A minibinder for the RNA polymerase subunit RPABC1

The target was DNA-directed RNA polymerases I, II, and III subunit RPABC1, from Araneus ventricosus.

Target sequence: MNDEAECKKLWRIRRTVMQMCHDRGYVVTKKELDETLEEFKEKFGDKPSQKQPVRSDLNVLVAHNDDPTDLMFVFFLDEDKVGIKEIRTLRRQMLEKNVFKAIMVIKNTMTSQAKQSVADMAPKYILEYFRDLELIVNITDHELVPEHVLLKPEEQAELLNR

Starting binder sequence: NIFVDRMEKTPRQIERAFRRGTAPPPDLLGKANRLMIAMELNRDKLYEEGLPDQIALMKRVAEAHAEMKRIAKEIEAAIAAQ

In silico complex, binder last:
Amino acid sequence: MNDEAECKKLWRIRRTVMQMCHDRGYVVTKKELDETLEEFKEKFGDKPSQKQPVRSDLNVLVAHNDDPTDLMFVFFLDEDKVGIKEIRTLRRQMLEKNVFKAIMVIKNTMTSQAKQSVADMAPKYILEYFRDLELIVNITDHELVPEHVLLKPEEQAELLNR
Amino acid sequence: NIFVDRMEKTPRQIERAFRRGTAPPPDLLGKANRLMIAMELNRDKLYEEGLPDQIALMKRVAEAHAEMKRIAKEIEAAIAAQ
């Protein structure tokens, strides 16, 4: 995949994640939701093959609208296959800021050891993960909906009442 | 702004829990630190957007941040004193 296509892919994935955070009740500004590809390129770069950006440059930390002490990390992982070493690094970052929730955006897959490590951190630390492919799909088209991208019942009801 | 209202209210709730001893001081300090992070995130977003009433909102967030910091220092001192 060339740099232009990869940059556009990363922009779409990040935009989908920011929309998901907003739909879950996290504070995301209109400017963040409506970020254009050009704005993304200016902020992060347009040469991912040259590490401009690396995926971890796209990380965010968001606070919940209903409870500002409820923080969530979004981690974009650079590895094609995420191992236990990467999970340990994320756990340390979460511990340092007293953040107990995170979403991981991964290129493809995780090792069995990494998956078990994530499962073992529950219920104190809740780490969800989504593959790039799962986040490219437009949720409004209803062609494919990853199990981690569903609206809460009250959010769905509110949307339908508009 | 409901989110800013909550940022102003939550330091008072943390302080009350600390004064009344209804929650462990380390848990309250963790909450205070997360709230200050949320305030810093919100302040940066308000500054970048440049909205007409943003200055008033930023001032409210800054005042709430200062109050939470004072309370957090008291909680830290209490933890250190045991």
């Amino acid at each position: 995949m060339n740099d232009e296509a990869e940059c556009k892919k990363l922009w779409r994935i990040r935009r989908t994640v920011m929309q998901m955070c907003h739909d879950r009740g996290y504070v995301v500004t209109k400017k963040e939701l409506d970020e254009t590809l050009e704005e993304f390129k200016e902020k992060f770069g347009d040469k991912p093959s040259q590490k401009q950006p690396v995926r971890s440059d796209l990380n965010v930390l968001v606070a919940h609208n209903d409870d500002p002490t409820d923080l969530m990390f979004v981690f974009f992982l650079d590895e094609d296959k995420v191992g236990i070493k990467e999970i340990r690094t994320l756990r340390r970052q979460m511990l340092e800021k007293n953040v107990f929730k995170a979403i991981m955006v991964i290129k493809n897959t995780m090792t069995s050891q990494a998956k078990q490590s994530v499962a073992d951190m529950a219920p104190k630390y809740i780490l969800e993960y989504f593959r790039d492919l799962e986040l490219i799909v437009n949720i409004t088209d209803h062609e494919l909906v990853p199990e981690h991208v569903l609206l809460k019942p009250e959010e769905q009801a509110e949307l339908l009442n508009r | 702004n409901i989110f800013v209202d909550r940022m102003e209210k939550t330091p008072r709730q943390i302080e009350r829990a600390f004064r009344r001893g209804t929650a462990p001081p380390p848990d309250l300090l963790g909450k205070a630190n997360r709230l200050m992070i949320a305030m810093e995130l919100n302040r940066d977003k308000l500054y970048e957007e440049g909205l007409p009433d943003q200055i008033a909102l930023m001032k409210r967030v800054a005042e709430a941040h200062a109050e939470m910091k004072r309370i957090a220092k008291e909680i830290e001192a209490a933890i250190a004193a045991q």

Every structure and every change in binding described here came from a computer prediction, and none was measured.

1. We begin with L41F, in the binder's second helix. The model rated this design far less likely to bind than the starting sequence, our first baseline. The leucine had rested against L61, on a strand of the target, while the phenylalanine version could not be placed on the target with confidence. Both side chains are hydrophobic, so the trouble may have been one of fit, with a broad, flat ring replacing a smaller branched group. L41 stayed.

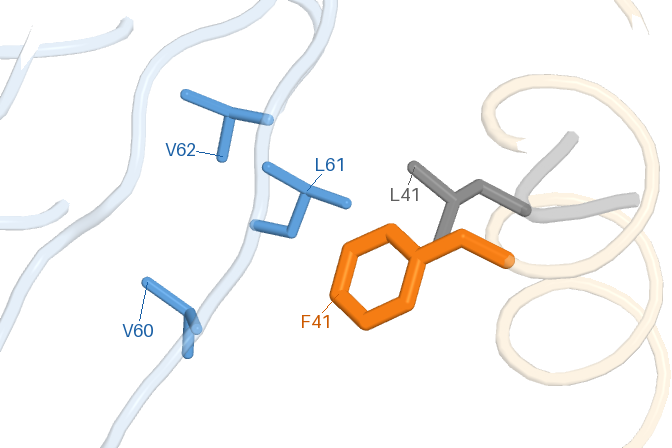
L41F beside target V60, L61 and V62, with the old side chain in gray, the new one in orange and the target's residues in blue. These views use one predicted model apiece and draw its polar contacts as dashes; only those that persist from model to model count as bonds in the text.

2. Next came E49M, farther along the same helix, and it was predicted to be strongly deleterious. The glutamate had lain against T29 in a target loop and hydrogen-bonded to it. Methionine is a poor partner for a threonine hydroxyl and also removes a charge, but the variant had no reliable pose, so the cause could not be pinned on that bond. The baseline kept E49.

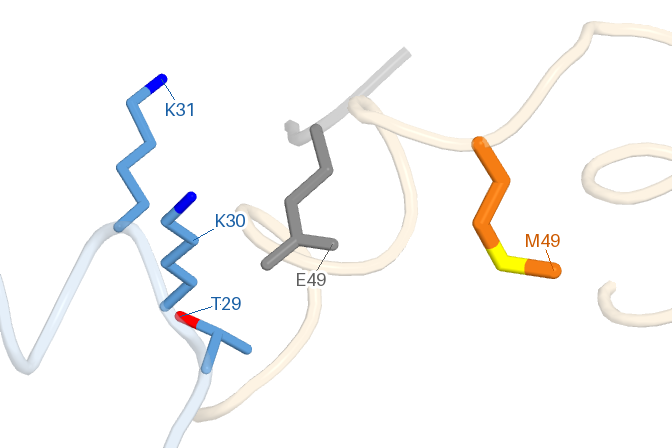
E49M near target T29, K30 and K31, with the variant laid onto the earlier design's pose.

3. Two swaps in the second helix, L35F and L41N, were made together. The pair was computed to be highly unfavorable. Binder L35 had packed against the target's loop residues P68 and T69, and L41 against target L61; afterward the model found no convincing arrangement of the complex. Either extra bulk at 35 or a polar amide facing the target's leucine could have been responsible. Neither swap was kept.

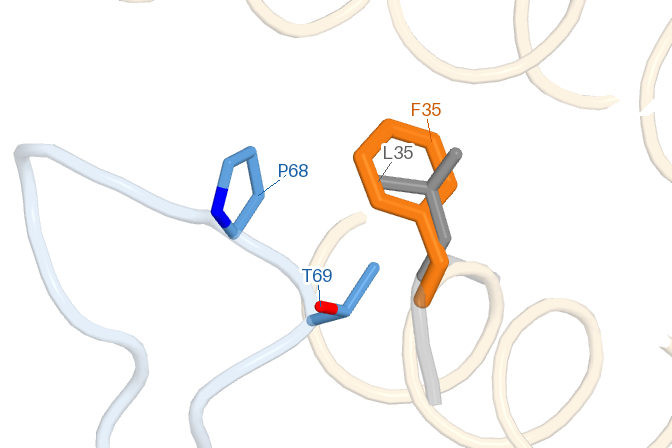
L35F near target P68 and T69, with the variant superimposed on the earlier design's pose.

4. The swap R43Y, also in the second helix, made the binder more likely to bind, by the model. Neither the arginine nor the tyrosine held a steady contact with the target, so the interface offered no direct explanation. Trading a flexible, charged side chain for an aromatic one may have affected the binder's own packing. This design became the baseline, and Y43 was carried forward.

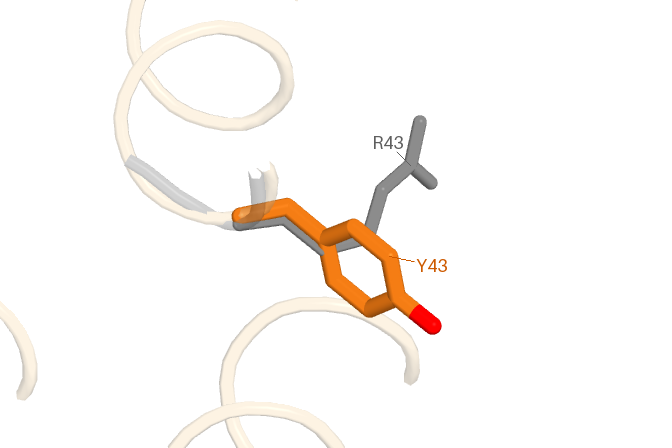
R43Y, with no target residue close enough to be drawn.

5. One helical turn along, Y47K was predicted to be neutral. Position 47 had no lasting contact with the target as tyrosine or as lysine. Elsewhere, the hydrogen bond from binder E49 to target T29 disappeared at no evident cost, which suggests that losing this bond was not the whole story behind E49M. The baseline was unchanged.

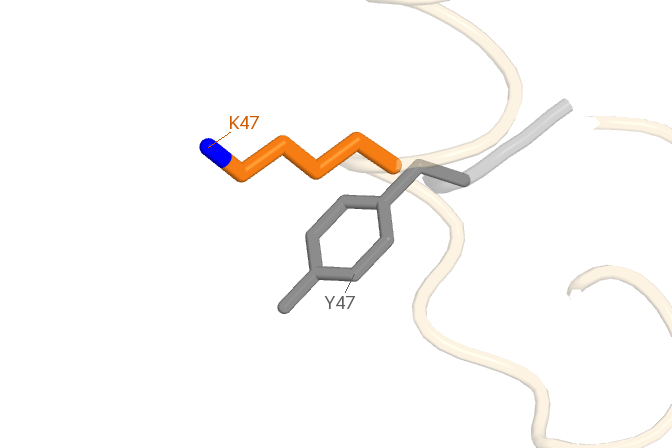
Y47K, with no part of the target near enough to show.

6. Back at position 41 of the binder, L41A was computed to be very unfavorable. The leucine's packing against target L61 gave way to a complex that the model could not settle. Alanine is nonpolar and sits comfortably in a helix, but its methyl group was probably too short to reach across. Shrinking this side chain had now fared as badly as enlarging it, and the leucine remained.

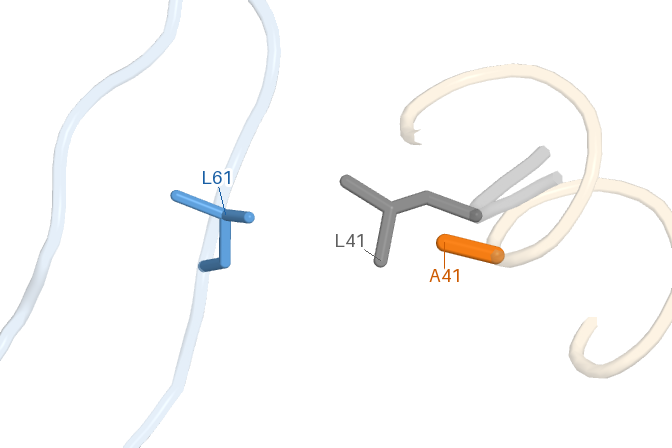
L41A opposite target L61.

7. With L41Y at the same position, the model judged binding much less likely. Where leucine had met target L61, tyrosine yielded no dependable binding mode. This echoed the phenylalanine result, and adding a hydroxyl brought no rescue. The simplest inference was that an aromatic ring had the wrong size or shape for this spot on the strand. The swap was dropped.

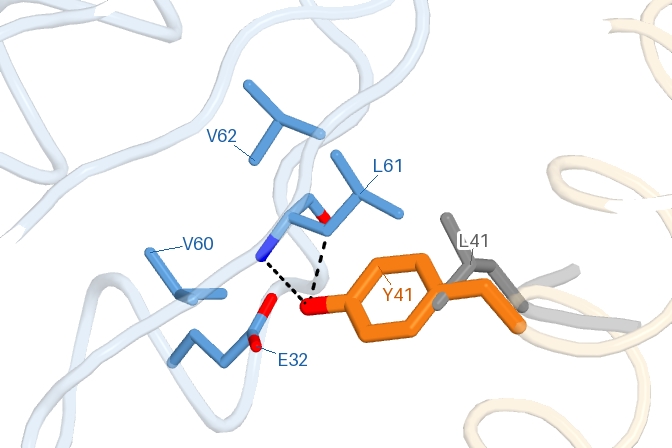
L41Y among target E32, V60, L61 and V62.

8. The swap E48D, in the binder's second helix, left the predicted likelihood of binding about where it was. The glutamate had taken part in a backbone hydrogen bond with the target's K31, and the aspartate did the same. With both the charge and that bond preserved, shortening the side chain by one carbon apparently mattered little. The baseline retained E48.

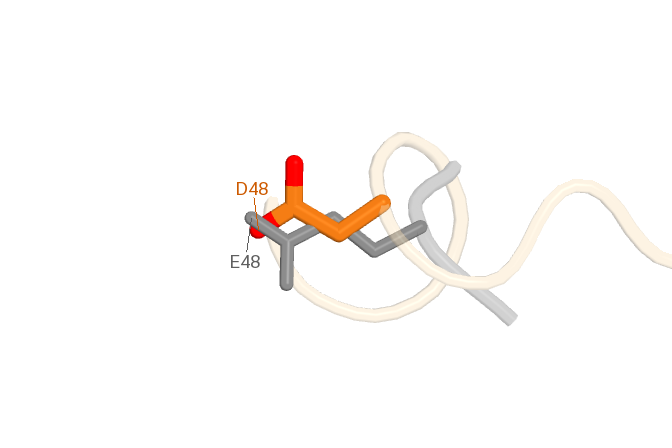
E48D, with no target residue within drawing range.

9. This design combined K45L and E48M in the second helix. Together they were predicted to be severely deleterious. Binder K45 had formed a salt bridge with target E32, hydrogen-bonded to the backbone of V27, and packed against T29 and E32. Leucine kept only the packing on T29. Meanwhile, M48 merely grazed the target's K31, where E48 had made its backbone bond. Losing the lysine's charged tip beside an acidic residue was a plausible cause, although the effects of the two swaps could not be separated. Both were discarded.

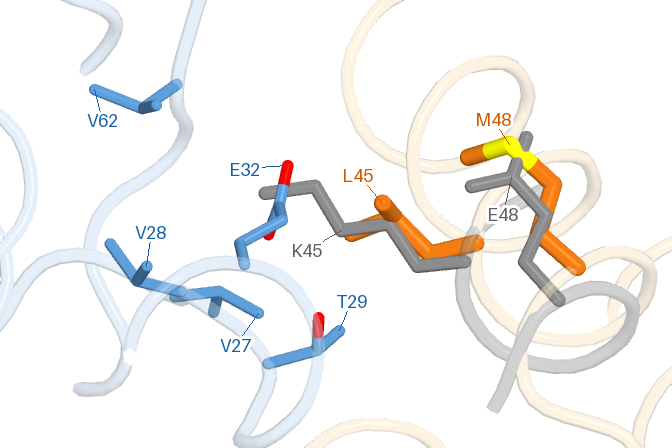
K45L and E48M, shown with target V27, V28, T29, E32 and V62.

10. Then came L41D, which the model found far less likely to bind. In place of the binder leucine's contact with target L61, there was no trustworthy pose. Aspartate is short and charged, and taking water away from a carboxylate to set it against a hydrocarbon is costly. Taken with the earlier swaps here, this suggested a need for both the nonpolar character and the dimensions of leucine. L41 again stayed.

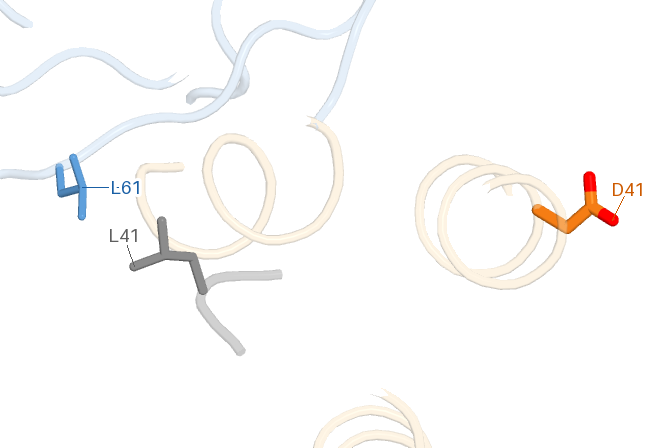
L41D opposite target L61, with the variant overlaid on the earlier design's pose.

11. The next design paired F3Y in the binder's first helix with K31S in its second. The computed effect was strongly unfavorable. F3 had nestled against the target's loop residues V27, N65 and P68, and the binder's K31 had leaned on target T69. With both changed, the placement of the binder became uncertain. A hydroxyl on the ring might have been hard to accommodate, or serine might have been too short, and this design could not distinguish the two. Neither was adopted.

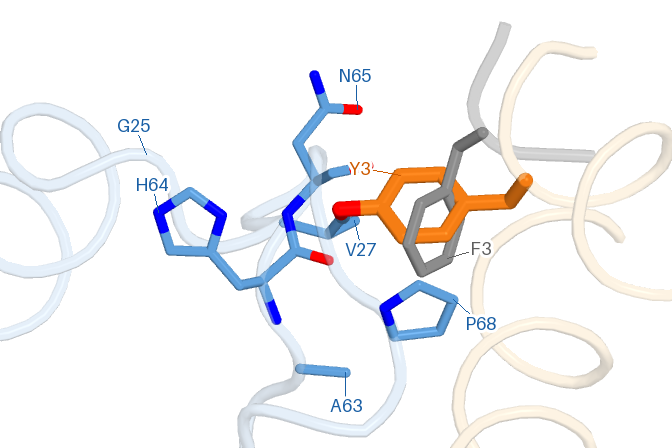
F3Y with target G25, V27, A63, H64, N65 and P68.

12. Another pair spanning the two helices, F3W and R34L, was predicted to be highly deleterious. Besides the contacts of F3 with target V27, N65 and P68, this put at stake those of binder R34, which had hydrogen-bonded to the backbone of target T69 and packed against T69, L71 and N98. No credible pose emerged for the variant. Tryptophan may have crowded the loops, and leucine's side chain cannot donate a hydrogen bond, so either could have contributed. The baseline kept F3 and R34.

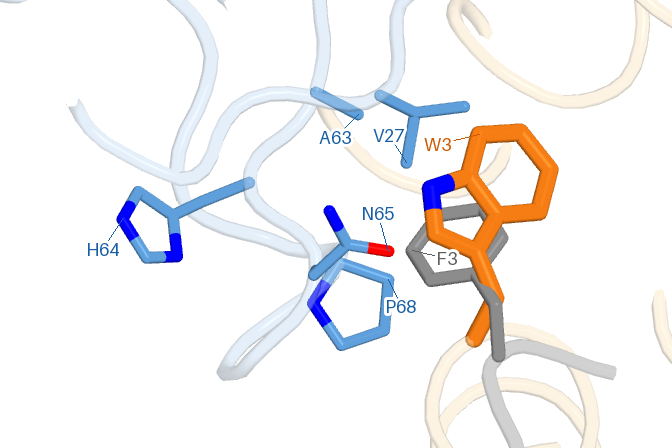
F3W near target V27, A63, H64, N65 and P68, with the variant placed on the earlier design's pose.

13. On its own, F3M made the binder less likely to bind, by the model. Methionine still packed against target N65 and P68 but lost the phenylalanine's contact with V27. The bond between binder E49 and target T29 also went, though that had been tolerated with Y47K. A slim, flexible chain probably filled the space between these loops less well than the phenyl ring. F3 was retained.

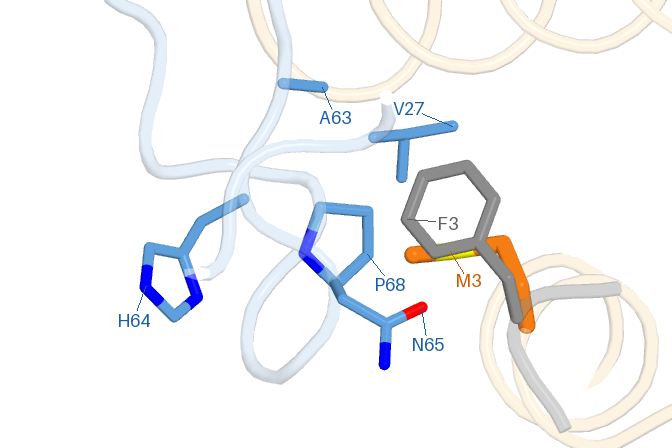
F3M beside target V27, A63, H64, N65 and P68.

14. Here P25L was combined with Y47K, both in the second helix, and the result was computed to be favorable. Neither position touched the target steadily before or after, and the hydrogen bonds from binder E48 to target K31 and from binder E49 to target T29 were lost. The contacts therefore did not explain the gain. Because Y47K alone had been neutral on this baseline, the benefit probably came from P25L or from the combination, perhaps through a change near the start of the helix. Both swaps entered the new baseline alongside Y43.

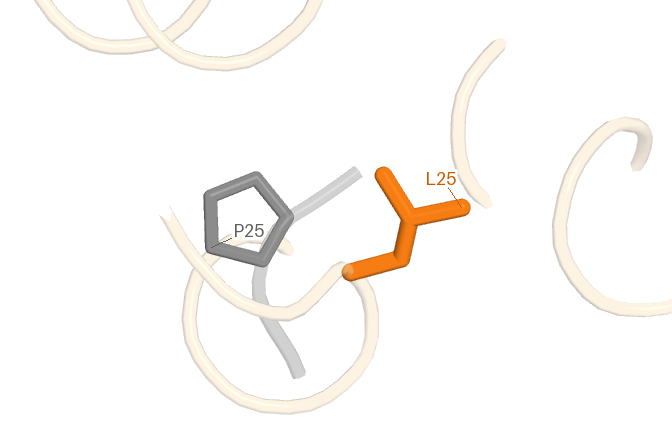
P25L, with no target residue nearby to draw.

15. In the first helix, T10S was predicted to be deleterious. The threonine had just brushed target P68 and T69, whereas serine made no steady contact. Binder R6 also lost its packing on P68, and binder K45 exchanged its hydrogen bond to the backbone of target V27 for packing against that residue. The threonine's extra methyl group may have helped to seat the helix over the loop, despite its light touch. T10 stayed.

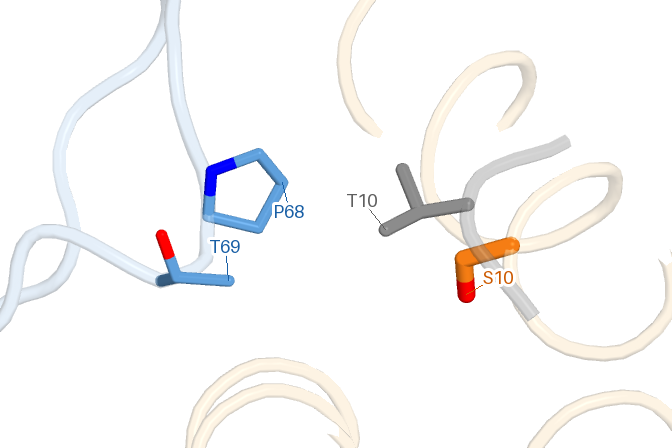
T10S near target P68 and T69.

16. At the neighboring position in the first helix, P11L was computed to be strongly favorable. Neither proline nor leucine engaged the target steadily, but contacts shifted elsewhere. Binder R6 regained the salt bridge with target D66 seen in the starting design, I37 picked up target L61, and K45 packed against target V27. The binder's K31 and L35 both let go of target T69. Proline lacks the backbone NH needed for regular helical bonding, so leucine may have steadied the helix and let the binder settle differently. This design became the baseline.

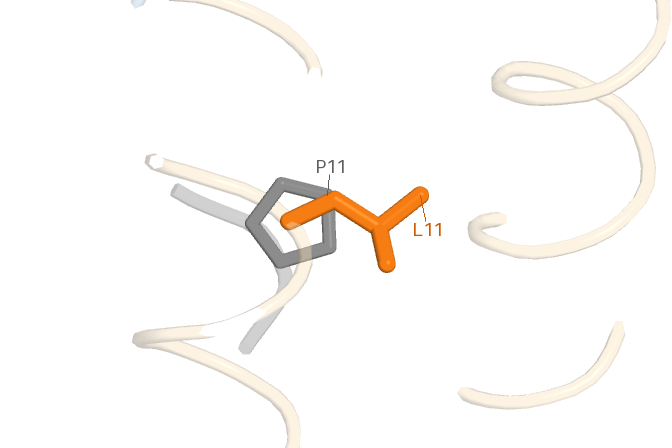
P11L, with no target residue close enough to appear.

17. The swaps P24S, in a binder loop, and A38G, in the second helix, came together. By the model, this design was less likely to bind. Position 24 had no stable target contact in either form. A38 had packed on target P68, while glycine only skimmed A63, P68 and L71, and binder R6 lost its packing on P68 as well. New contacts from the binder's K31 and L35 to target T69, and from R34 to target F100, evidently did not compensate. Glycine removes a methyl group and tends to loosen helices, but P24S may have shared the blame. Neither swap was kept.

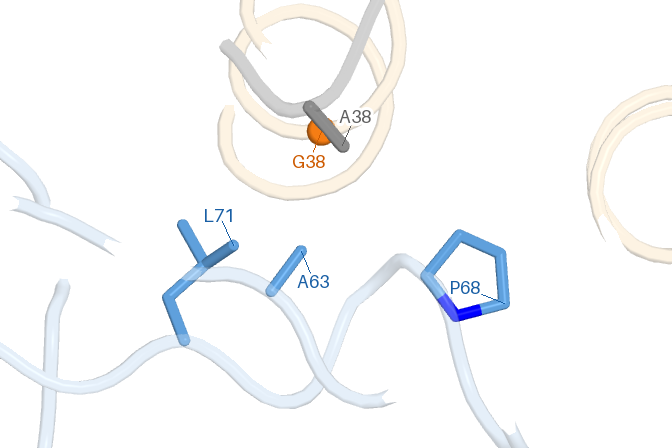
A38G with target A63, P68 and L71.

The best design overall was design 16, which carried P11L, P25L, R43Y and Y47K. It had a confidently modelled interface and was predicted to be far more likely to bind than the starting sequence.

Final binder sequence: NIFVDRMEKTLRQIERAFRRGTAPLPDLLGKANRLMIAMELNYDKLKEEGLPDQIALMKRVAEAHAEMKRIAKEIEAAIAAQ

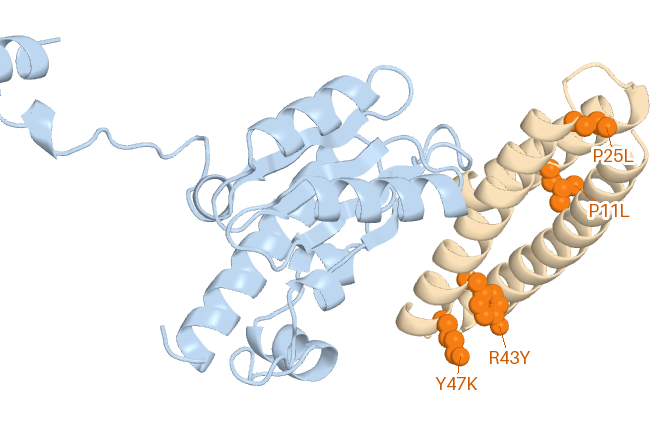
The whole final complex, with the target in pale blue, the binder in pale orange and the side chains that differ from the start as orange spheres.

So what did the predictions favor against this target? They favored a hydrophobic core of contacts with closely fitted side chains. Binder F3, M7, L35 and A38 gathered around target P68, with the phenyl ring of F3 also reaching V27 and N65. Binder I37 lay against target L61, L71 and K97, and L41 against L61 and V62. The clearest preference was for leucine at 41, where aromatic, small and acidic replacements were all computed to be very unfavorable. Phenylalanine was preferred over methionine at 3, and threonine over serine at 10.

Around that core, the best model used long, positively charged side chains. Binder R6 paired with target D66 and bonded to the backbone of N65, R34 bonded to the backbones of T69 and N98, and K45 paired with E32 and bonded to the backbone of V27. Designs that put leucine at 34 or 45 fared badly, although each carried a second swap. Methionine at 49 was also disfavored, even though the glutamate's hydrogen bond proved dispensable in the models.

Every retained swap lay at a position without steady target contact. The predictions thus favored keeping the size and charge of the binding face intact and seeking gains in the helices that support it, most clearly by replacing the proline at 11 with leucine.